Designing a minibinder against EutN

The binder covers a surface of the bacterial ethanolamine utilization protein EutN that is made up of several strands, the loops around them and a short helical stretch. Every structure here is a computed model, and each rise or fall in binding is a prediction that no measurement has checked.

Target sequence: MRLARVEGNVVATRKHPSLEGWRLVVCQPINLGGEDDGTPIIAIDPHGAGMHQRVIVSSDGLAARHAVGDNRSPVRMMISGIIDKAEEGTA

Starting binder, the first parent sequence: QILVTIPIDLASPRLVKAFQLLAQAFEANGNRRPSKAQIRALKREFRKKGEEAVVQLIDIILYEPEDDKKEKFFNFIIRKQ

Folding the sequences together gives this model.
């Protein structure tokens, strides 16, 4: 589980069939201070996270493939929750 | 035709550049589906640069369908939202 910020989404007219109908979001992992911590990733979004929202991303690929119903899906990551109050401590 | 839209007001300049480099690689290949070897090479290069989102995108859009379903052309559009 990693804390991340939604930074965009991907729209493709053709993609793996298991991902049809699923929202694909670009997430930037962040630390508790809200600073970037790692490189961006793509996750499926069953929760409807908006731009700039903070989310919890699971890297459990088995759970993600189960959620889309296809063990052959290229999905590896899934948003498991939205942190709708993106407050963090600042100096 | 593959259309990729990234709202640039959220995307880091690094990520925008990484997707632009992917789009350029497709343009250099005539926007045709790359071979399996070319796909492996692309993924290796982007993984070496630490661009995991690009590697994931390659897997999503260049998946291995049944043989008669391969798309002839892929267009990437990277746009600011």
């Amino acid at each position: 589980m990693r804390l991340a910020r939604v930074e965009g989404n991907v729209v493709a007219t053709r993609k793996h069939p298991s991902l049809e109908g699923w929202r694909l979001v670009v997430c930037q992992p962040i630390n508790l201070g809200g600073e970037d911590d790692g490189t961006p990733i793509i996750a499926i979004d069953p929760h409807g996270a908006g731009m700039h929202q903070r989310v919890i991303v699971s890297s459990d690929g088995l759970a993600a493939r189960h959620a889309v119903g296809d063990n052959r899906s290229p999905v590896r990551m899934m948003i498991s929750g939205i942190i709708d109050k993106a407050e963090e401590g600042t100096a | 035709q593959i259309l990729v839209t990234i709202p640039i007001d959220l995307a880091s300049p690094r990520l925008v550049k990484a997707f632009q480099l992917l789009a350029q690689a497709f343009e250099a290949n005539g926007n045709r589906r790359p071979s399996k070897a070319q796909i492996r090479a692309l993924k290796r290069e982007f993984r070496k640069k630490g661009e995991e989102a690009v590697v994931q995108l390659i897997d999503i859009i260049l998946y291995e369908p049944e043989d008669d379903k391969k798309e002839k052309f892929f267009n990437f559009i990277i746009r600011k939202q």

1. Binder Ile6, in the first strand, only grazes target Asn9. What does I6Q do? It brings a large predicted loss. The design has no reliable modelled placement on the target, so its contacts cannot be read. Isoleucine's branched, nonpolar side chain favors strands, and glutamine may support this one less well.

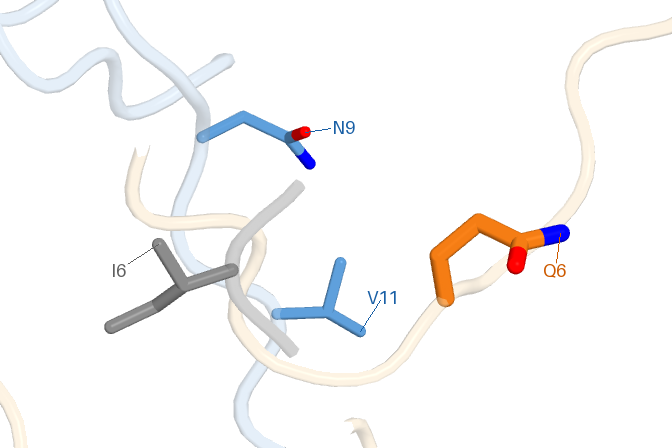
I6Q laid onto the parent's pose, with the old side chain gray, the new one orange and target Asn9 and Val11 blue. Only one of the repeated predictions is pictured each time, with dashes for its possible hydrogen bonds; the discussion ignores those that don't recur across predictions.

2. Binder Tyr63 sits in a loop against target Lys15, His16 and Pro17. How does Y63Q compare? Predicted binding is greatly reduced, again without a dependable bound arrangement. The aromatic ring probably gives this stretch of the target a broad face to rest on, which glutamine cannot supply.

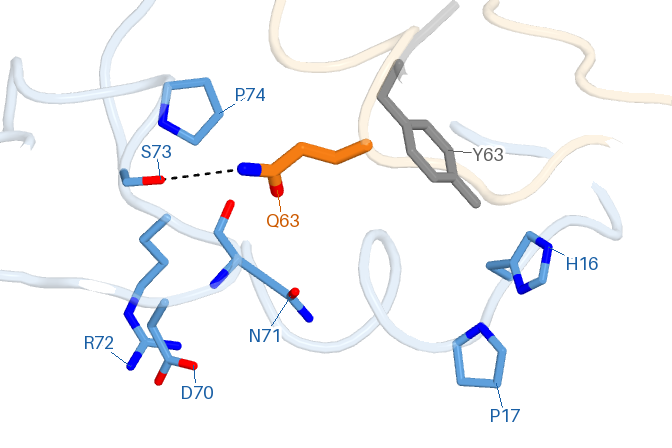
Y63Q with target His16, Pro17 and the stretch from Asp70 to Pro74.

3. In the binder's third helix, Ala53 touches target Pro40 and Ile41 and shares a backbone hydrogen bond with Pro40. What follows when A53S adds a hydroxyl? The predicted effect is negative. Serine lies against target Ile41 and Ile42, and the hydrogen bond is gone, suggesting that a polar addition disturbs a close, nonpolar fit.

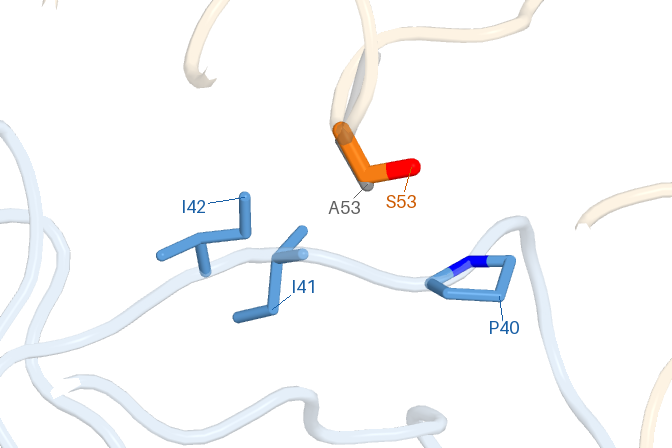
A53S with target Pro40, Ile41 and Ile42.

4. The backbone of binder Gly50, in a loop, hydrogen-bonds to target Thr39. Where does G50Y rank? It scores below the parent sequence. Tyrosine finds no lasting partner, and binder Ile60 loses touch with target Leu24. The loop may need glycine's flexibility to seat the helix that follows.

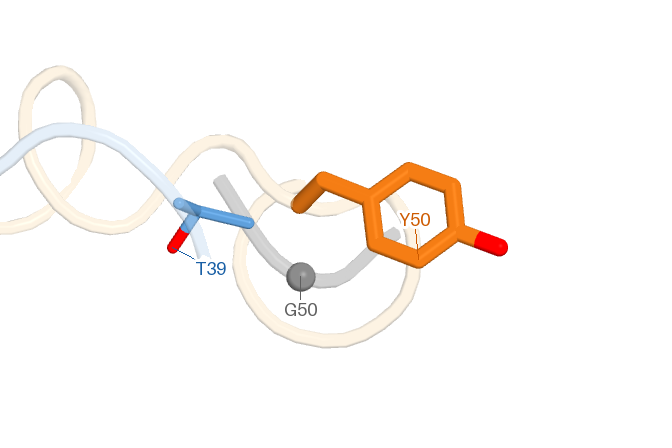
G50Y with target Thr39.

5. Binder Glu71 lies in a loop with no persistent target contact. What comes of reversing its charge with E71K? Predicted binding is essentially unchanged, and the substitution is not kept. Lysine also stays free of the target, which probably explains the indifference.

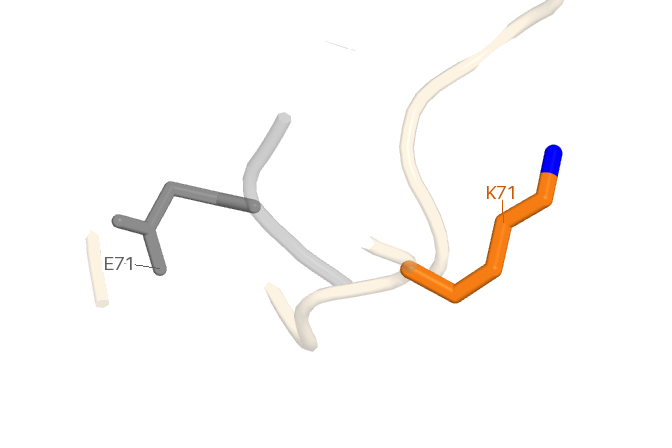
E71K, with no target residue near enough to draw.

6. Binder Ile6 brushes target Asn9, binder loop residue Leu10 has no stable partner, and Arg14 of the binder's first helix skims target Thr39 and Pro40. What do I6S, L10K and R14Q do together? They are predicted to be deleterious. None of the new residues holds a target contact, and binder Ile2 comes away from target Arg14. Losing Ile6 may contribute, as in design 1, but the three effects cannot be separated.

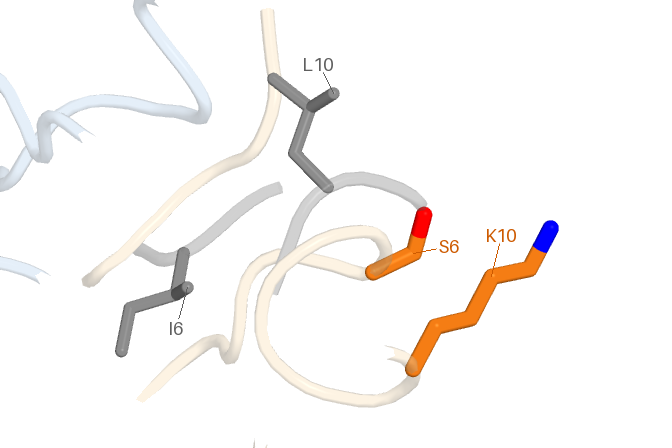
I6S and L10K, with no target residue in drawing range.

7. Gln56, in the binder's third helix, rests on target Ile42 and hydrogen-bonds to its backbone. How does Q56V fare? The result is a predicted loss. Valine still touches Ile42 but cannot make that bond. Binder Ala53 also loses its bond to target Pro40, although binder Ile60 gains contact with target Pro74. Glutamine's amide likely helps hold the helix in position.

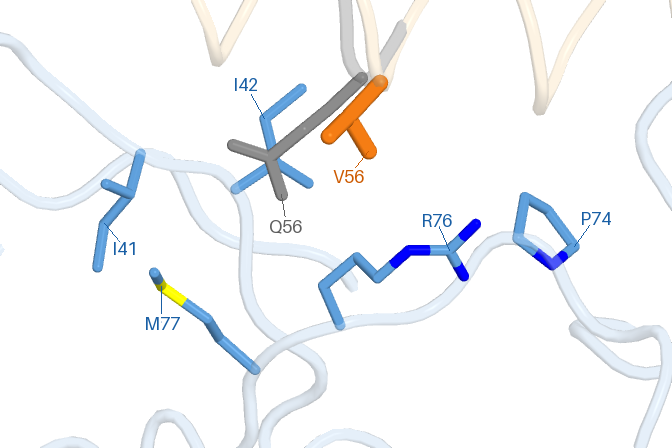
Q56V with target Ile41, Ile42, Pro74, Arg76 and Met77.

8. Binder Glu52, in the same helix, forms a salt bridge with target Arg76. What happens with E52I? Predicted binding is improved, and this design becomes the parent sequence. Isoleucine gives up the bridge and settles against target Ile41. An exposed salt bridge competes with water, so an uncharged side chain covering Ile41 may be worth more.

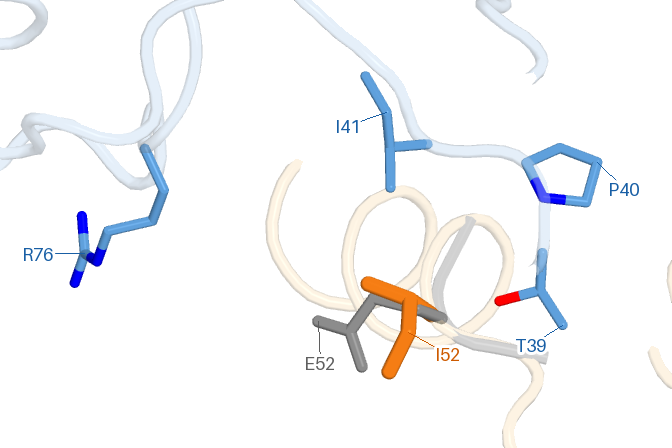
E52I with target Thr39, Pro40, Ile41 and Arg76.

9. In this parent sequence, binder Glu71 forms a salt bridge with target Arg14. What is the effect of E71P? It is predicted to be neutral, and the parent sequence stays. Proline lies against the same arginine, so either that contact compensates or the bridge contributes little.

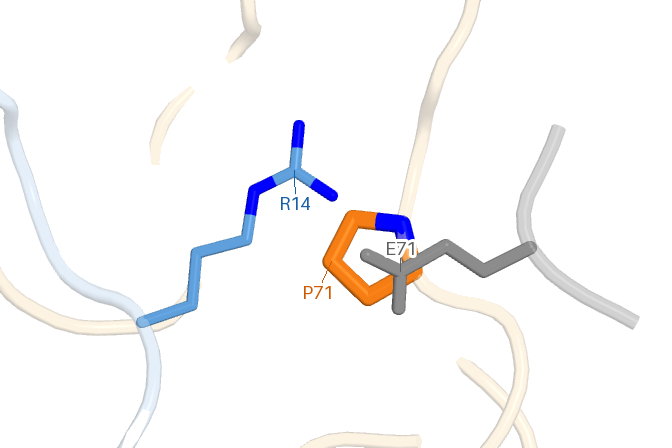
E71P with target Arg14.

10. Phe74, in the binder's second strand, has no sustained contact with the target. Where does F74Y land? It scores above the parent sequence and is carried forward. Tyrosine has no sustained contact either, and the bridge from binder Glu71 to target Arg14 disappears. The contacts do not explain this predicted gain.

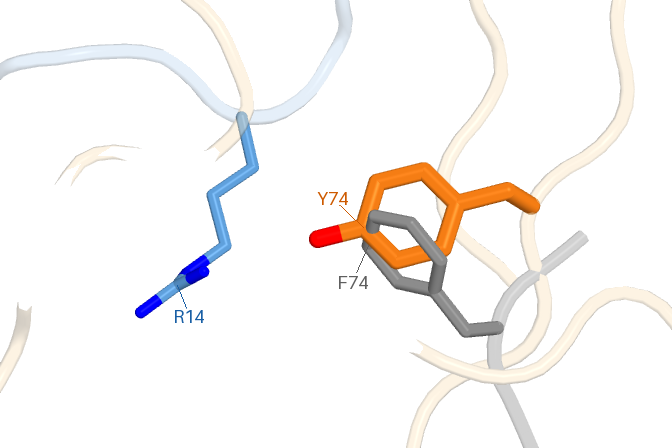
F74Y with target Arg14.

11. Binder Tyr74 thus has no regular target partner. What if Y74T swaps it for a smaller hydroxyl-bearing residue? Predicted binding is reduced. Threonine is equally unengaged, but binder Pro7 and Asp9 lose their backbone bonds to target Asn9 and Glu7. Meanwhile, binder Gln1, Leu10 and Glu66 pick up target Thr13, Met51 and Arg72, respectively. The ring may act indirectly, bracing the binder's first strand.

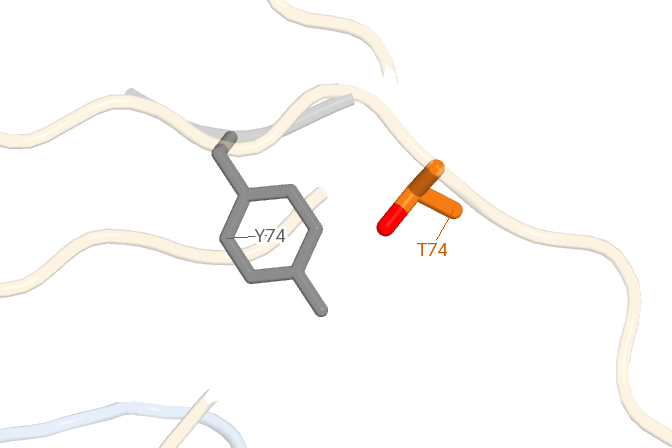
Y74T, with no target residue close enough to show.

12. Binder Ile2, in the first strand, leans on target Arg14, binder Ile52 on target Ile41, and binder Gln81, in the second strand, on target Met51. What results from combining I2K, I52E and Q81N? The predicted effect is strongly negative. Lysine loses the contact, and the other two keep only glancing ones. Binder Leu3, Pro7 and Asp9 lose backbone bonds to the target, though binder Pro7 and Tyr74 now touch target Val11 and Arg14. Design 8 suggests that I52E contributes, and target Arg14 may repel the lysine, but each one's share is unknown.

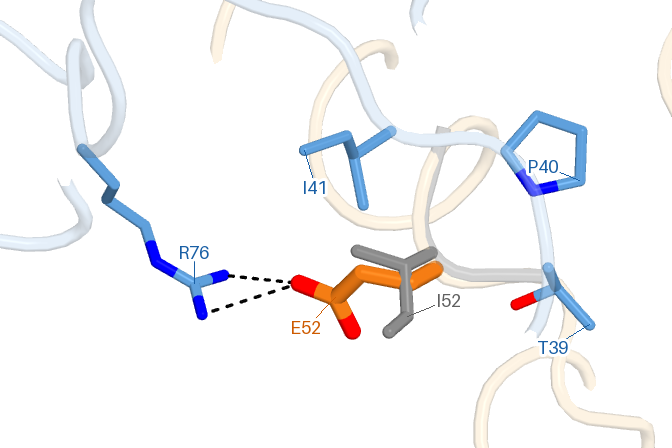
I52E with target Thr39, Pro40, Ile41 and Arg76.

13. In the binder's first strand, Pro7 touches target Asn9 and pairs with its backbone, while Ile8 only just reaches target Glu7, Gly8 and Met51. Binder Glu71 now lacks a regular partner. How do P7E, I8L and E71P fare together? They give a predicted gain, and all three enter the parent sequence. Binder Glu7 keeps the backbone bond, binder Leu8 meets target Val26, and binder Pro71 stays unengaged. Binder Leu15 leaves Val26, while binder Ile6 gains target Val10. Binder Asp9 sheds a like-charge encounter with target Glu7 and rests on target His52, now bonding to it through backbone. Since E71P alone is neutral in design 9, a better-seated strand is the likely reason, though neither strand substitution is isolated.

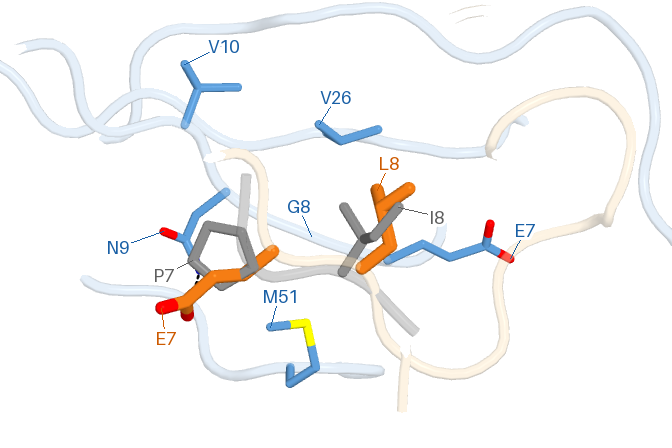
P7E and I8L with target Glu7 through Val10, Val26 and Met51.

14. Binder Leu8 now sits against target Val26. What does L8R bring? The design scores far below the parent sequence. Arginine holds no target contact, binder Ile6 leaves target Val10, and binder Asp9 loses its backbone bond to target His52. A long, charged side chain probably cannot settle on this nonpolar spot and unsettles its neighbors.

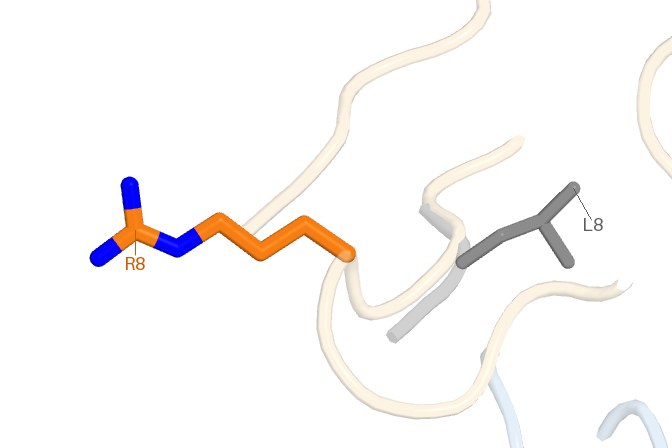
L8R, with no target residue near enough to appear.

15. Binder loop residues Ala11 and Glu51 lightly brush target Glu7 and Thr39, respectively, and binder Ile52 covers target Ile41. What is the joint effect of A11S, E51S and I52E? Predicted binding is reduced. Binder Ser11 has no firm contact, Ser51 still brushes target Thr39, and Glu52 regains the bridge to target Arg76. Binder Asp9 and Ser12 engage target Glu7, while binder Leu8 and Leu10 leave target Val26 and His52. Trading nonpolar contacts for polar ones may be the cost, in line with design 8, but no single substitution can be blamed.

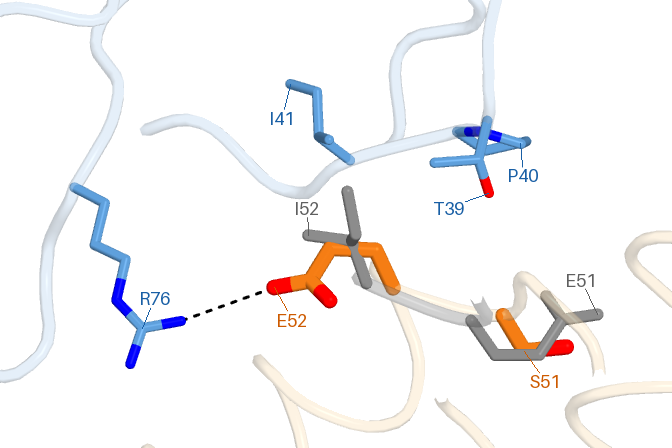
I52E and E51S with target Thr39, Pro40, Ile41 and Arg76.

16. With binder Ile52 resting on target Ile41, what does the smaller, more polar I52T do? Predicted binding is about the same, and isoleucine is retained. Threonine also lies against Ile41, suggesting that an uncharged, branched side chain suffices even when partly polar.

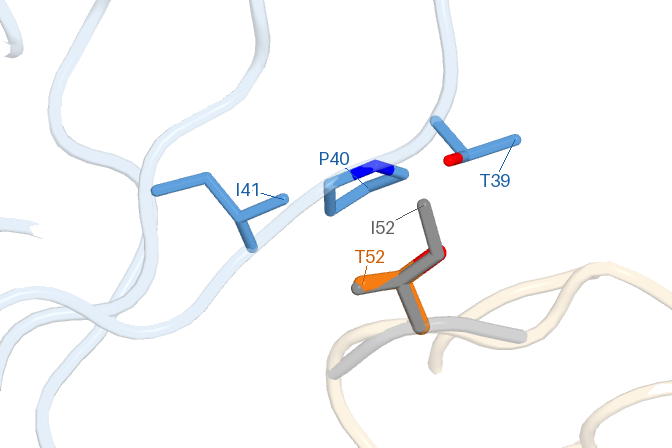
I52T with target Thr39, Pro40 and Ile41.

The best overall is design 13, which carries P7E, I8L, E52I, E71P and F74Y and scores far above the start in predicted binding.

Its sequence: QILVTIELDLASPRLVKAFQLLAQAFEANGNRRPSKAQIRALKREFRKKGEIAVVQLIDIILYEPEDDKKPKFYNFIIRKQ

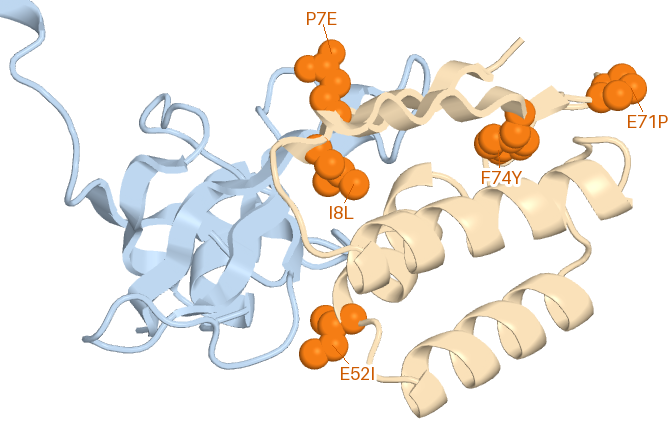
The final complex, with the target pale blue, the binder pale orange and side chains that differ from the start as orange spheres.

The predictions favor a binder whose first strand pairs backbone to backbone with EutN, joining binder positions 3, 5, 7 and 9 to target Thr13, Val11, Asn9 and Glu7. Nonpolar side chains at binder positions 2, 6 and 8 cover target Arg14, Val10 and Val26. Glutamine at 6 and arginine at 8 are strongly disfavored.

Along target Thr39 to Ile42, the models prefer a binder with glycine at 50, isoleucine or threonine at 52, a small alanine at 53 and a hydrogen-bonding glutamine at 56. Farther on, binder Ile60 covers target Leu19 and Leu24, and the ring of binder Tyr63 spans target Arg14 to Pro17. Tyrosine is favored at binder position 74 despite lacking direct contact, while 71 is tolerant. The predictions argue against removing either tyrosine ring, adding bulk at 50 or a hydroxyl at 53, and giving up the contact with target Ile41 for a salt bridge.